Student: The target is a bacterial cyclic nucleotide-gated potassium channel, possibly just one domain of it: MNTVEFLRSTPLFASCSDKSLTSLASLARTREFAAGDQIIREDTGSTMGFYLLLEGSAVVTRGDTLLAEYAPGDYFGEIALLLDDTARTATVSAKTDVKVIVITRWDFRALVKTNPEIAVELMTVLAQRLADTDRVISE

The starting minibinder is: NEEREEIEKLKELLAELYKLEDADIKKIIEIVKKLIELIEMVEENFEFEDEEDLEEYEEILEEGLEFILKANERFQNNSDSYPYYYFV

Predicted starting complex, target first:
């Protein structure tokens, strides 16, 4: 599966045009991490990008507490896309060997300026997350 | 013109969101959904040829996205009882 086909298969980018996905794919870089590697560290600014998981699985922890597990098609690091100076609130570590797509904050912001539908799709996903959170809190 | 009119409607919704900074999650969701619906209509029906209008539209998109990200962080990451997703 090529990068454009993979991006289209994910919920975040499923509705994006071929033009936008091609632009995104041209900026994306592939990185690999071995099982146990830390991809994002809590309380650091060392990570400068948005990550989309291609292969393997990753876990989100705060200290020793497991918060979430990511599978192919999931993404993380989205806080870095638009928010300066926000400390990372958790650590993302490879559970297995993983392969990710990395897009830097600067490249993502430039991409949104020429492909605004990407911002719209991300807003839509994040709005659904708010609705899901409301449902949990209200129950 | 029609494009300028839509920009002003978007700015009004965004201003309403900023007034809701301390509101409950249901009101925030209501206005966020209206904002997204209007943005989707604009994307489907309009192209901005005036450079100033395009820049204002891009700022609206960034501000809206930033607000929704912060709202998610506020309600999801600070909820000890019910994390479905964790923002990193």
């Amino acid at each position: 599966m090529n990068t454009v086909e993979f991006l289209r298969s994910t919920p975040l980018f499923a509705s994006c045009s071929d033009k936008s996905l091609t632009s995104l794919a041209s900026l994306a870089r592939t990185r690999e991490f071995a099982a146990g590697d830390q991809i994002i560290r809590e309380d650091t600014g060392s990570t400068m990008g948005f990550y989309l998981l291609l292969e393997g699985s990753a876990v989100v922890t705060r200290g020793d507490t497991l918060l979430a597990e990511y599978a192919p098609g999931d993404y993380f690091g989205e806080i870095a896309l638009l928010l300066d100076d926000t400390a990372r609130t958790a650590t993302v570590s490879a559970k297995t060997d993983v392969k990710v797509i990395v897009i830097t904050r600067w490249d993502f912001r430039a991409l949104v300026k020429t492909n605004p539908e990407i911002a719209v799709e991300l807003m839509t996903v994040l709005a659904q997350r708010l609705a899901d959170t409301d449902r949990v809190i209200s129950e | 013109n029609e494009e300028r009119e839509e920009i002003e409607k978007l700015k009004e919704l965004l201003a309403e969101l900023y007034k809701l900074e301390d509101a409950d999650i249901k009101k925030i969701i209501e206005i966020v959904k209206k904002l997204i619906e209007l943005i989707e209509m604009v994307e489907e029906n309009f192209e901005f040829e005036d450079e100033e209008d395009l820049e204002e539209y891009e700022e609206i998109l960034e501000e809206g996205l930033e607000f929704i990200l912060k709202a998610n962080e506020r309600f999801q990451n600070n909820s000890d009882s019910y994390p479905y997703y964790y923002f990193v």

Tutor: All the structures and binding outcomes discussed here are computed predictions, not measurements.

Student: The first round is E58L, in the binder's third helix, where E58 only grazes target K113. What is the impact on binding strength?

Tutor: Predicted binding strength is essentially unaffected. The leucine rests against target K113 and P116, and binder I29 picks up target A131, but the extra contact seems to add little. The starting design remains the template, the best design so far, on which each edit is made.

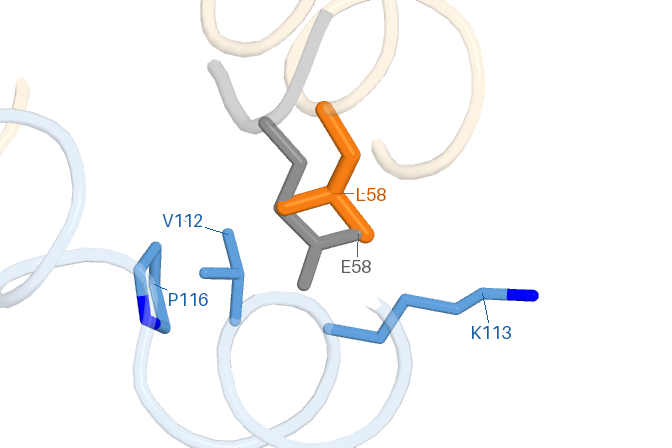
E58L beside target V112, K113 and P116, with the old side chain gray, the new one orange and target residues blue. Here and below, any dashes link polar atoms that lie close in one sampled model; the text goes by what most predictions agree on, which may be fewer bonds.

Student: In the same helix, L69 lies against target L82 and L126. Does L69H gain or lose affinity?

Tutor: It loses a great deal of predicted affinity and is dropped. No reliable bound arrangement emerges, so there are no new contacts to read. A polar ring probably suits the space between two greasy leucines poorly.

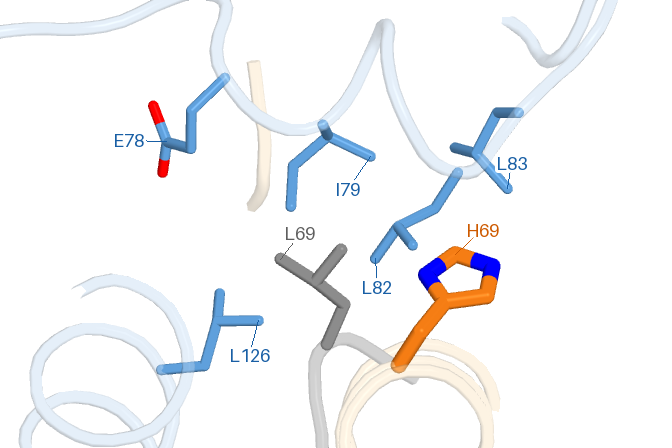
L69H with target I79, L82, L83 and L126.

Student: Y86, in the binder's tail loop, touches target V60, R62, L67, T89 and A90, with a hydrogen bond to R62 and a backbone one to Y70. Is Y86Q expected to increase affinity?

Tutor: No real change is expected, so the template stays. Glutamine gives up those contacts and leans on target R129 instead. The tyrosine may contribute less than its contacts suggest, perhaps because a loose tail can rearrange.

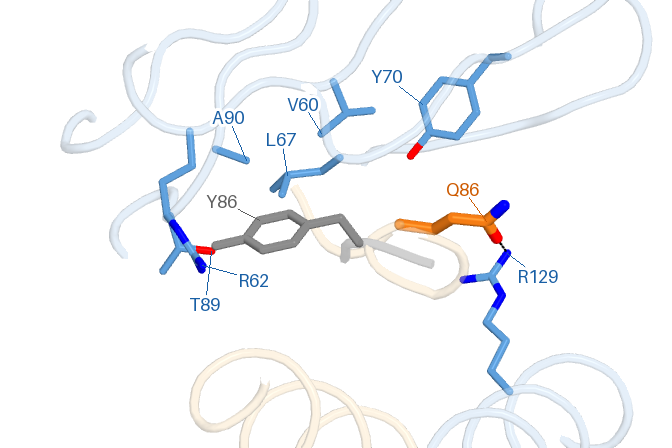
Y86Q with target V60, R62, L67, Y70 and R129.

Student: Back in the third helix, I68 presses on target M123 and L126. After I68W, does binding go down?

Tutor: Yes, predicted binding goes down sharply, and isoleucine stays. The variant cannot be placed on the target with confidence. Tryptophan is hydrophobic too, so its bulk is the likely problem.

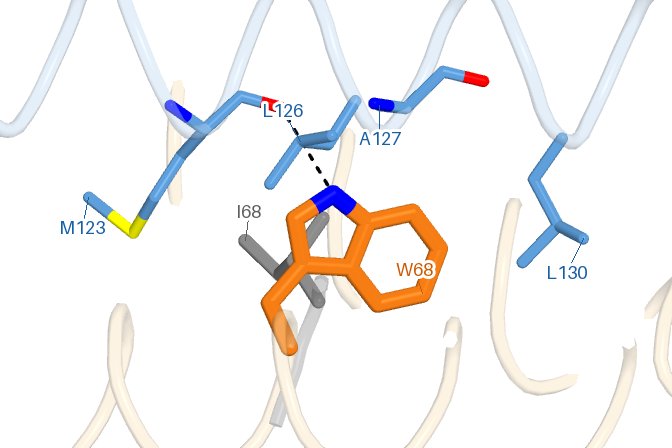
I68W with target M123, L126, A127 and L130.

Student: L61, earlier in that helix, contacts target P116 and M123. Would you expect L61M to destabilise the complex?

Tutor: Yes, the modelled complex is strongly destabilised, and the edit is discarded. There is no dependable structure to explain why so mild a swap costs so much. Methionine's longer chain may not fit here.

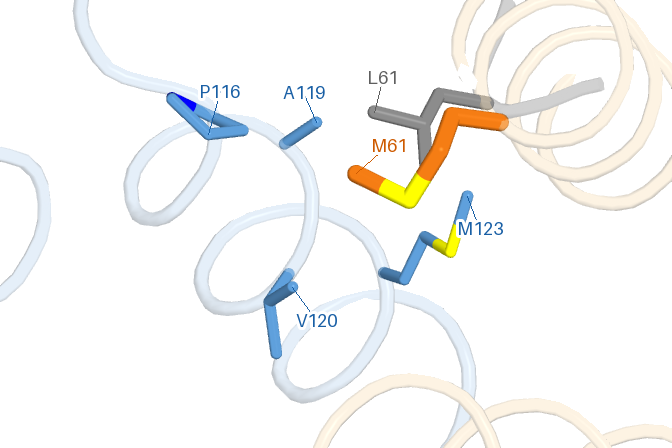
L61M with target P116, A119, V120 and M123.

Student: Tell me whether Y86H affects binding. It replaces the tail tyrosine that lies among target V60, R62, L67, Y70, T89 and A90.

Tutor: It doesn't appear to in the prediction, and the template is unchanged. Histidine keeps target L67 and the backbone hydrogen bond to Y70, while binder N77 reaches target T89. Since glutamine is tolerated too, tyrosine itself seems dispensable.

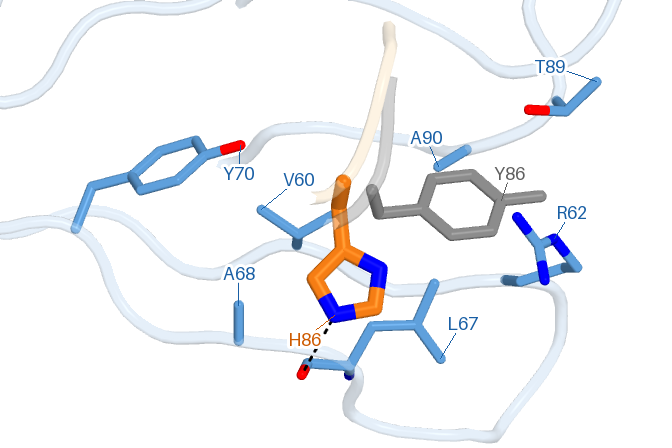
Y86H with target R62, L67, Y70 and T89.

Student: What is the impact of L61V, at the leucine that meets target P116 and M123?

Tutor: Predicted binding strength increases, and L61V joins the template. Valine keeps target P116 but lets go of M123. Elsewhere, binder L35 gains target M123, binder Y57 gains P116 and binder I29 gains A131, while binder L65 loses target L82. A shorter side chain may let the helices settle better, which would also fit the result with the longer methionine.

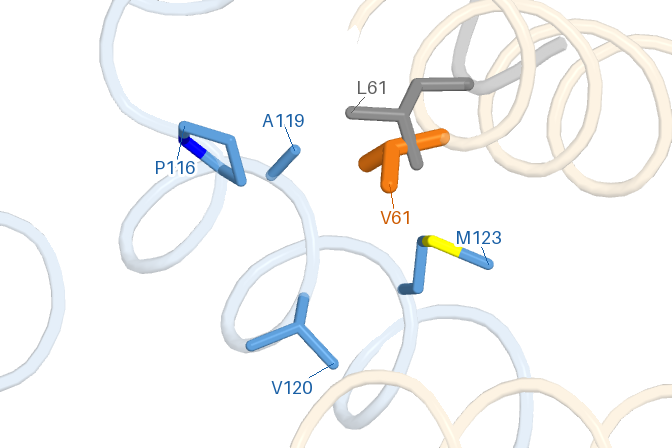
L61V with target P116, A119, V120 and M123.

Student: In this template, binder I68 touches target M123, L126 and A127. Does I68D gain or lose affinity?

Tutor: It is predicted to lose heavily and is not kept. No trustworthy binding mode is found. Burying aspartate's charge against nonpolar side chains would probably strip away its water with nothing to compensate.

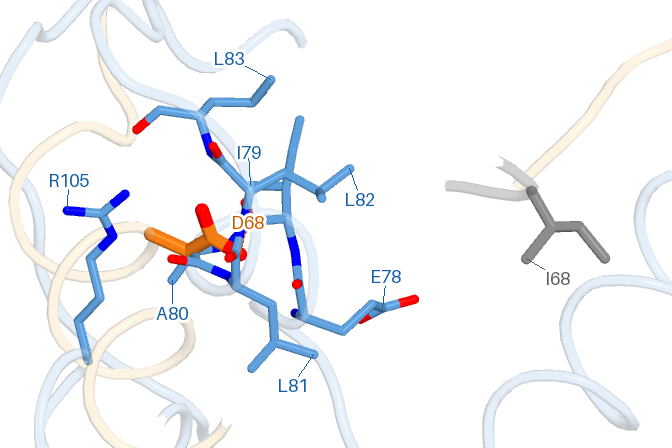
I68D laid onto the template's pose, with target E78, I79, L81, L82 and R105 drawn.

Student: I29, in the binder's second helix, sits against target L130, A131 and D134. Is I29E expected to increase affinity?

Tutor: No, it is expected to stay about the same, so the template holds. Glutamate touches the same residues, despite a like charge on D134. Binder E58 gains target P116, while binder E40, Y86 and V88 lose contacts. Perhaps glutamate's carbon stem supplies the packing while its charge stays in water.

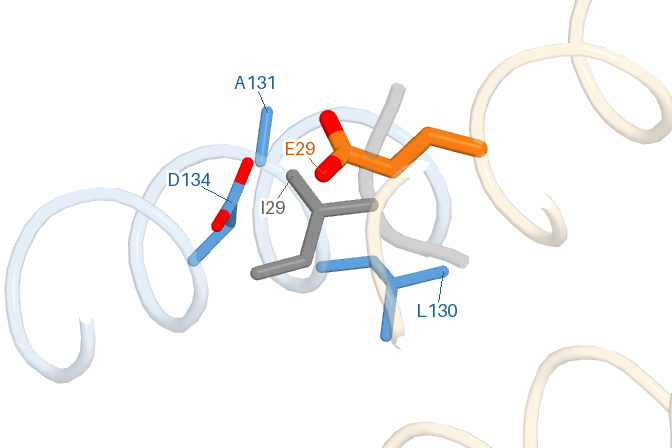
I29E with target L130, A131 and D134.

Student: E73, in the third helix, hardly reaches target I79. Does binding go down after E73F?

Tutor: No, predicted binding stays level, and the edit is not carried forward. The ring meets target T86, and the binder's tail trades contacts with target R129 and E78 for ones with V136, R62 and T89. These gains and losses may cancel.

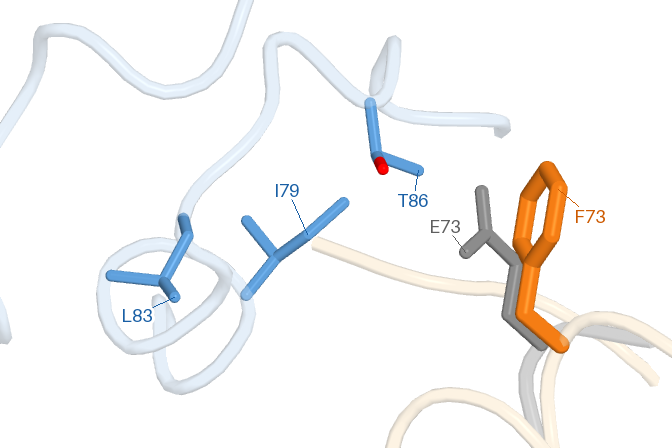
E73F with target I79, L83 and T86.

Student: Would you expect I68Q to destabilise the complex, given that this isoleucine rests on target M123, L126 and A127?

Tutor: Yes, severe destabilisation is predicted, so I68 stays. Again the placement is too uncertain to read. Glutamine is uncharged, so charge alone cannot explain this position. Taken with tryptophan and aspartate, it suggests a need for both nonpolar character and moderate size.

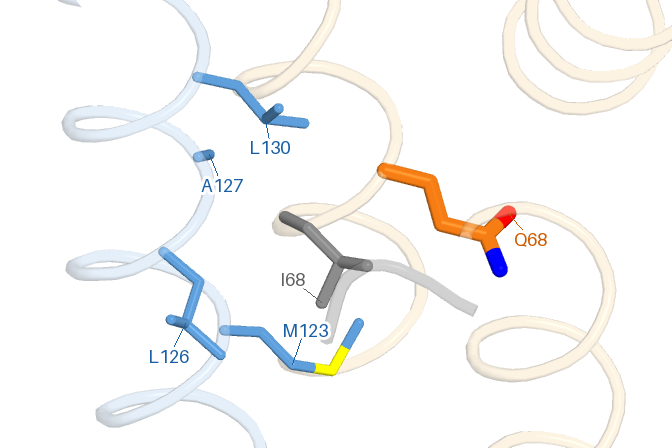
I68Q laid onto the template's pose, with target M123, L126, A127 and L130.

Student: In the second helix, I36 leans on target M123. Tell me whether I36E affects binding.

Tutor: It seems to: modelled binding weakens, and the edit is dropped. Glutamate still touches target M123 and adds a hydrogen bond to T124, but binder L35 loses M123 and binder V88 loses a backbone hydrogen bond with target I79. The new bond probably cannot repay putting a charge on a greasy patch.

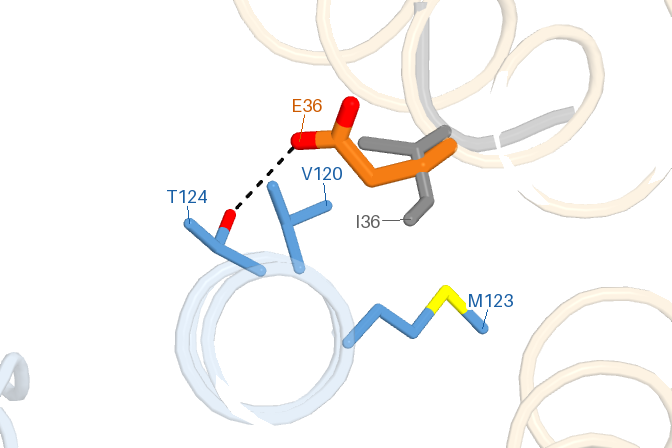
I36E with target V120, M123 and T124, the old binder laid onto the new pose.

Student: In the tail, F87 contacts target E78, I79 and L126. What does F87H do to binding strength?

Tutor: Computed binding strength increases, so the template now carries F87H alongside L61V. Histidine keeps target I79, leaves E78 and L126, and hydrogen-bonds to the backbone of A87. It also lies against target T89 and forms backbone hydrogen bonds with it. Elsewhere, binder E62 gains a salt bridge to target K113, and binder E58 and L65 add packing, though binder Y85 and V88 lose some contacts. A ring that can hydrogen-bond may anchor the tail better on this target loop.

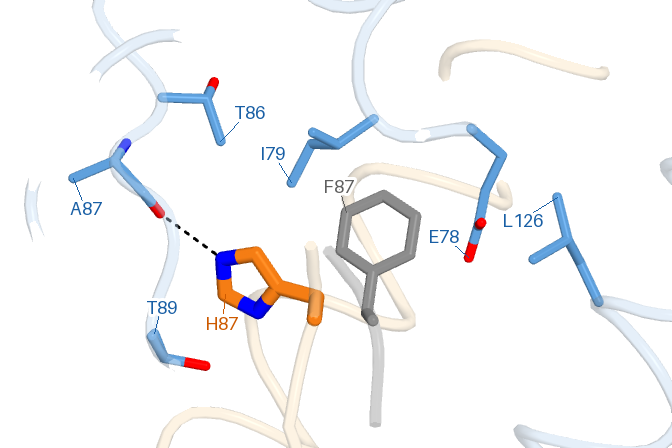
F87H with target E78, I79, A87, T89 and L126.

Student: I25, in the second helix, touches target L130, T133 and D134. Does I25P gain or lose affinity?

Tutor: It loses predicted affinity and is set aside. Proline keeps target L130 and D134 but not T133. Binder K26 and I29 stop packing against D134, and K26 loses its hydrogen bond to target S138, although some contacts form elsewhere. Proline lacks a backbone hydrogen-bond donor and may distort this part of the helix.

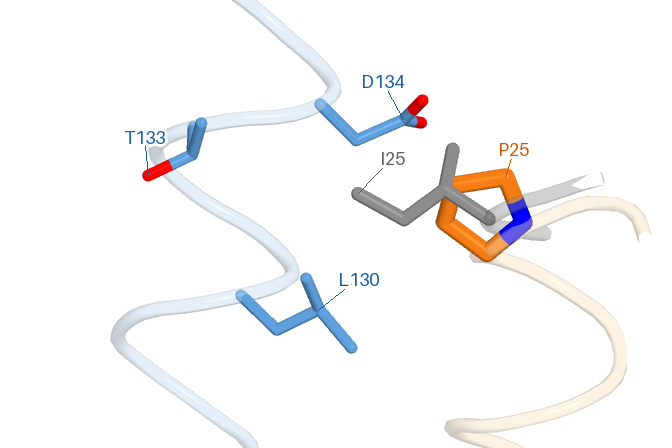
I25P with target L130, T133 and D134.

Student: Further along that helix, E43 meets target P116 and sits near the like charge of target E117. Is E43L expected to increase affinity?

Tutor: No, a decrease is expected, so E43 stays. Leucine touches both residues, and binder L69 and K70 gain contacts. However, binder L35, I39 and E58 come away from target M123, V120 and P116, respectively. That loosening may outweigh any relief of charge repulsion.

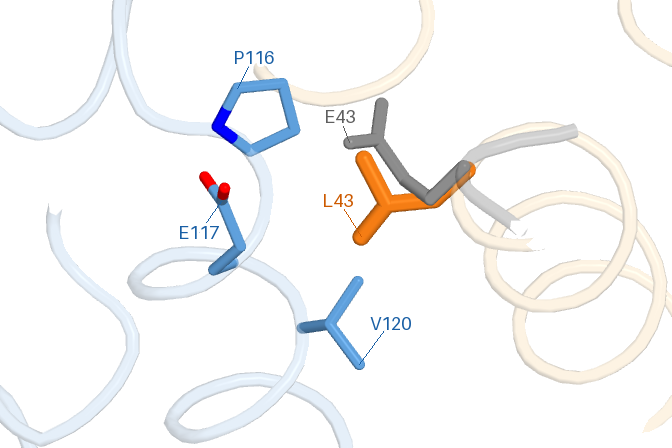
E43L with target P116, E117 and V120.

Student: L65, in the third helix, nestles among target L81, A119, L122 and M123. After L65I, does binding go down?

Tutor: Yes, predicted binding falls steeply, and the template keeps leucine. Isoleucine has the same neighbours and binder E66 gains target L82, but binder I39 loses target V120, and binder Y57 and E58 lose P116. Branching nearer the backbone may shift the helix, though the contacts hardly explain so large a fall.

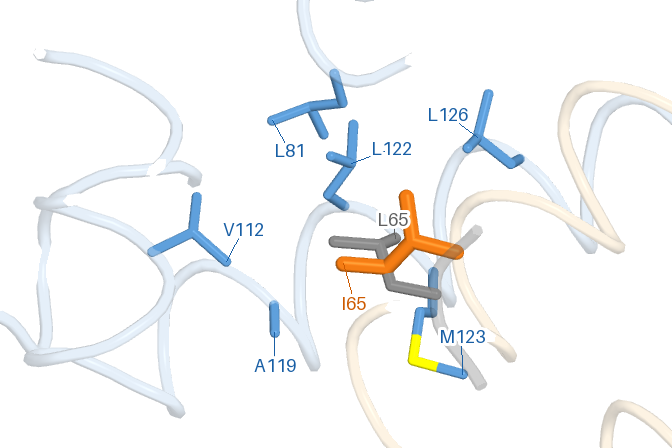
L65I with target L81, A119, L122 and M123.

Student: Which design comes out best overall?

Tutor: The one with L61V and F87H. It is predicted to bind better than the start, with a confidently modelled interface: NEEREEIEKLKELLAELYKLEDADIKKIIEIVKKLIELIEMVEENFEFEDEEDLEEYEEIVEEGLEFILKANERFQNNSDSYPYYYHV

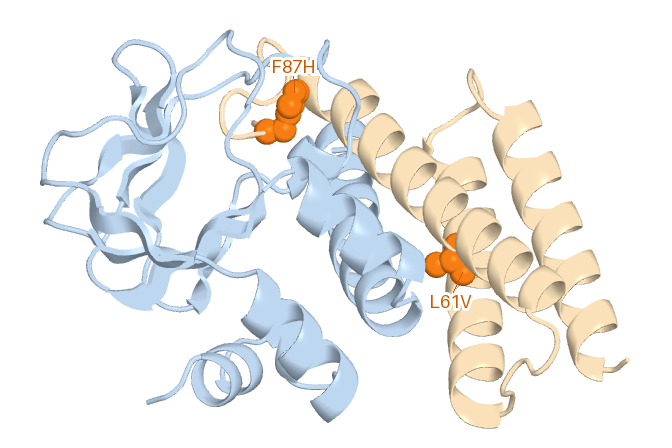
The whole final complex, with the target pale blue, the binder pale orange and the L61V and F87H side chains as orange spheres.

Student: So what does this target want from a binder?

Tutor: The predictions favor closely fitted nonpolar side chains against the target helix around M123 and L126 and against nearby L81 and L82. On the binder, that means leucine at 65 and 69 and isoleucine at 68, supported by isoleucine at 36 and a compact valine at 61. They also favor keeping I25 and E43 at the ends of that surface, and histidine at 87 to hydrogen-bond with the target loop at A87 and T89.

They disfavor polar or charged residues at binder positions 36, 68 and 69, a bulky ring at 68 and proline at 25. Even conservative edits such as L61M and L65I are predicted to be very costly. Binder positions 29, 58, 73 and 86 tolerate the edits tried but show no predicted gain, so an added contact alone is no promise of a better design.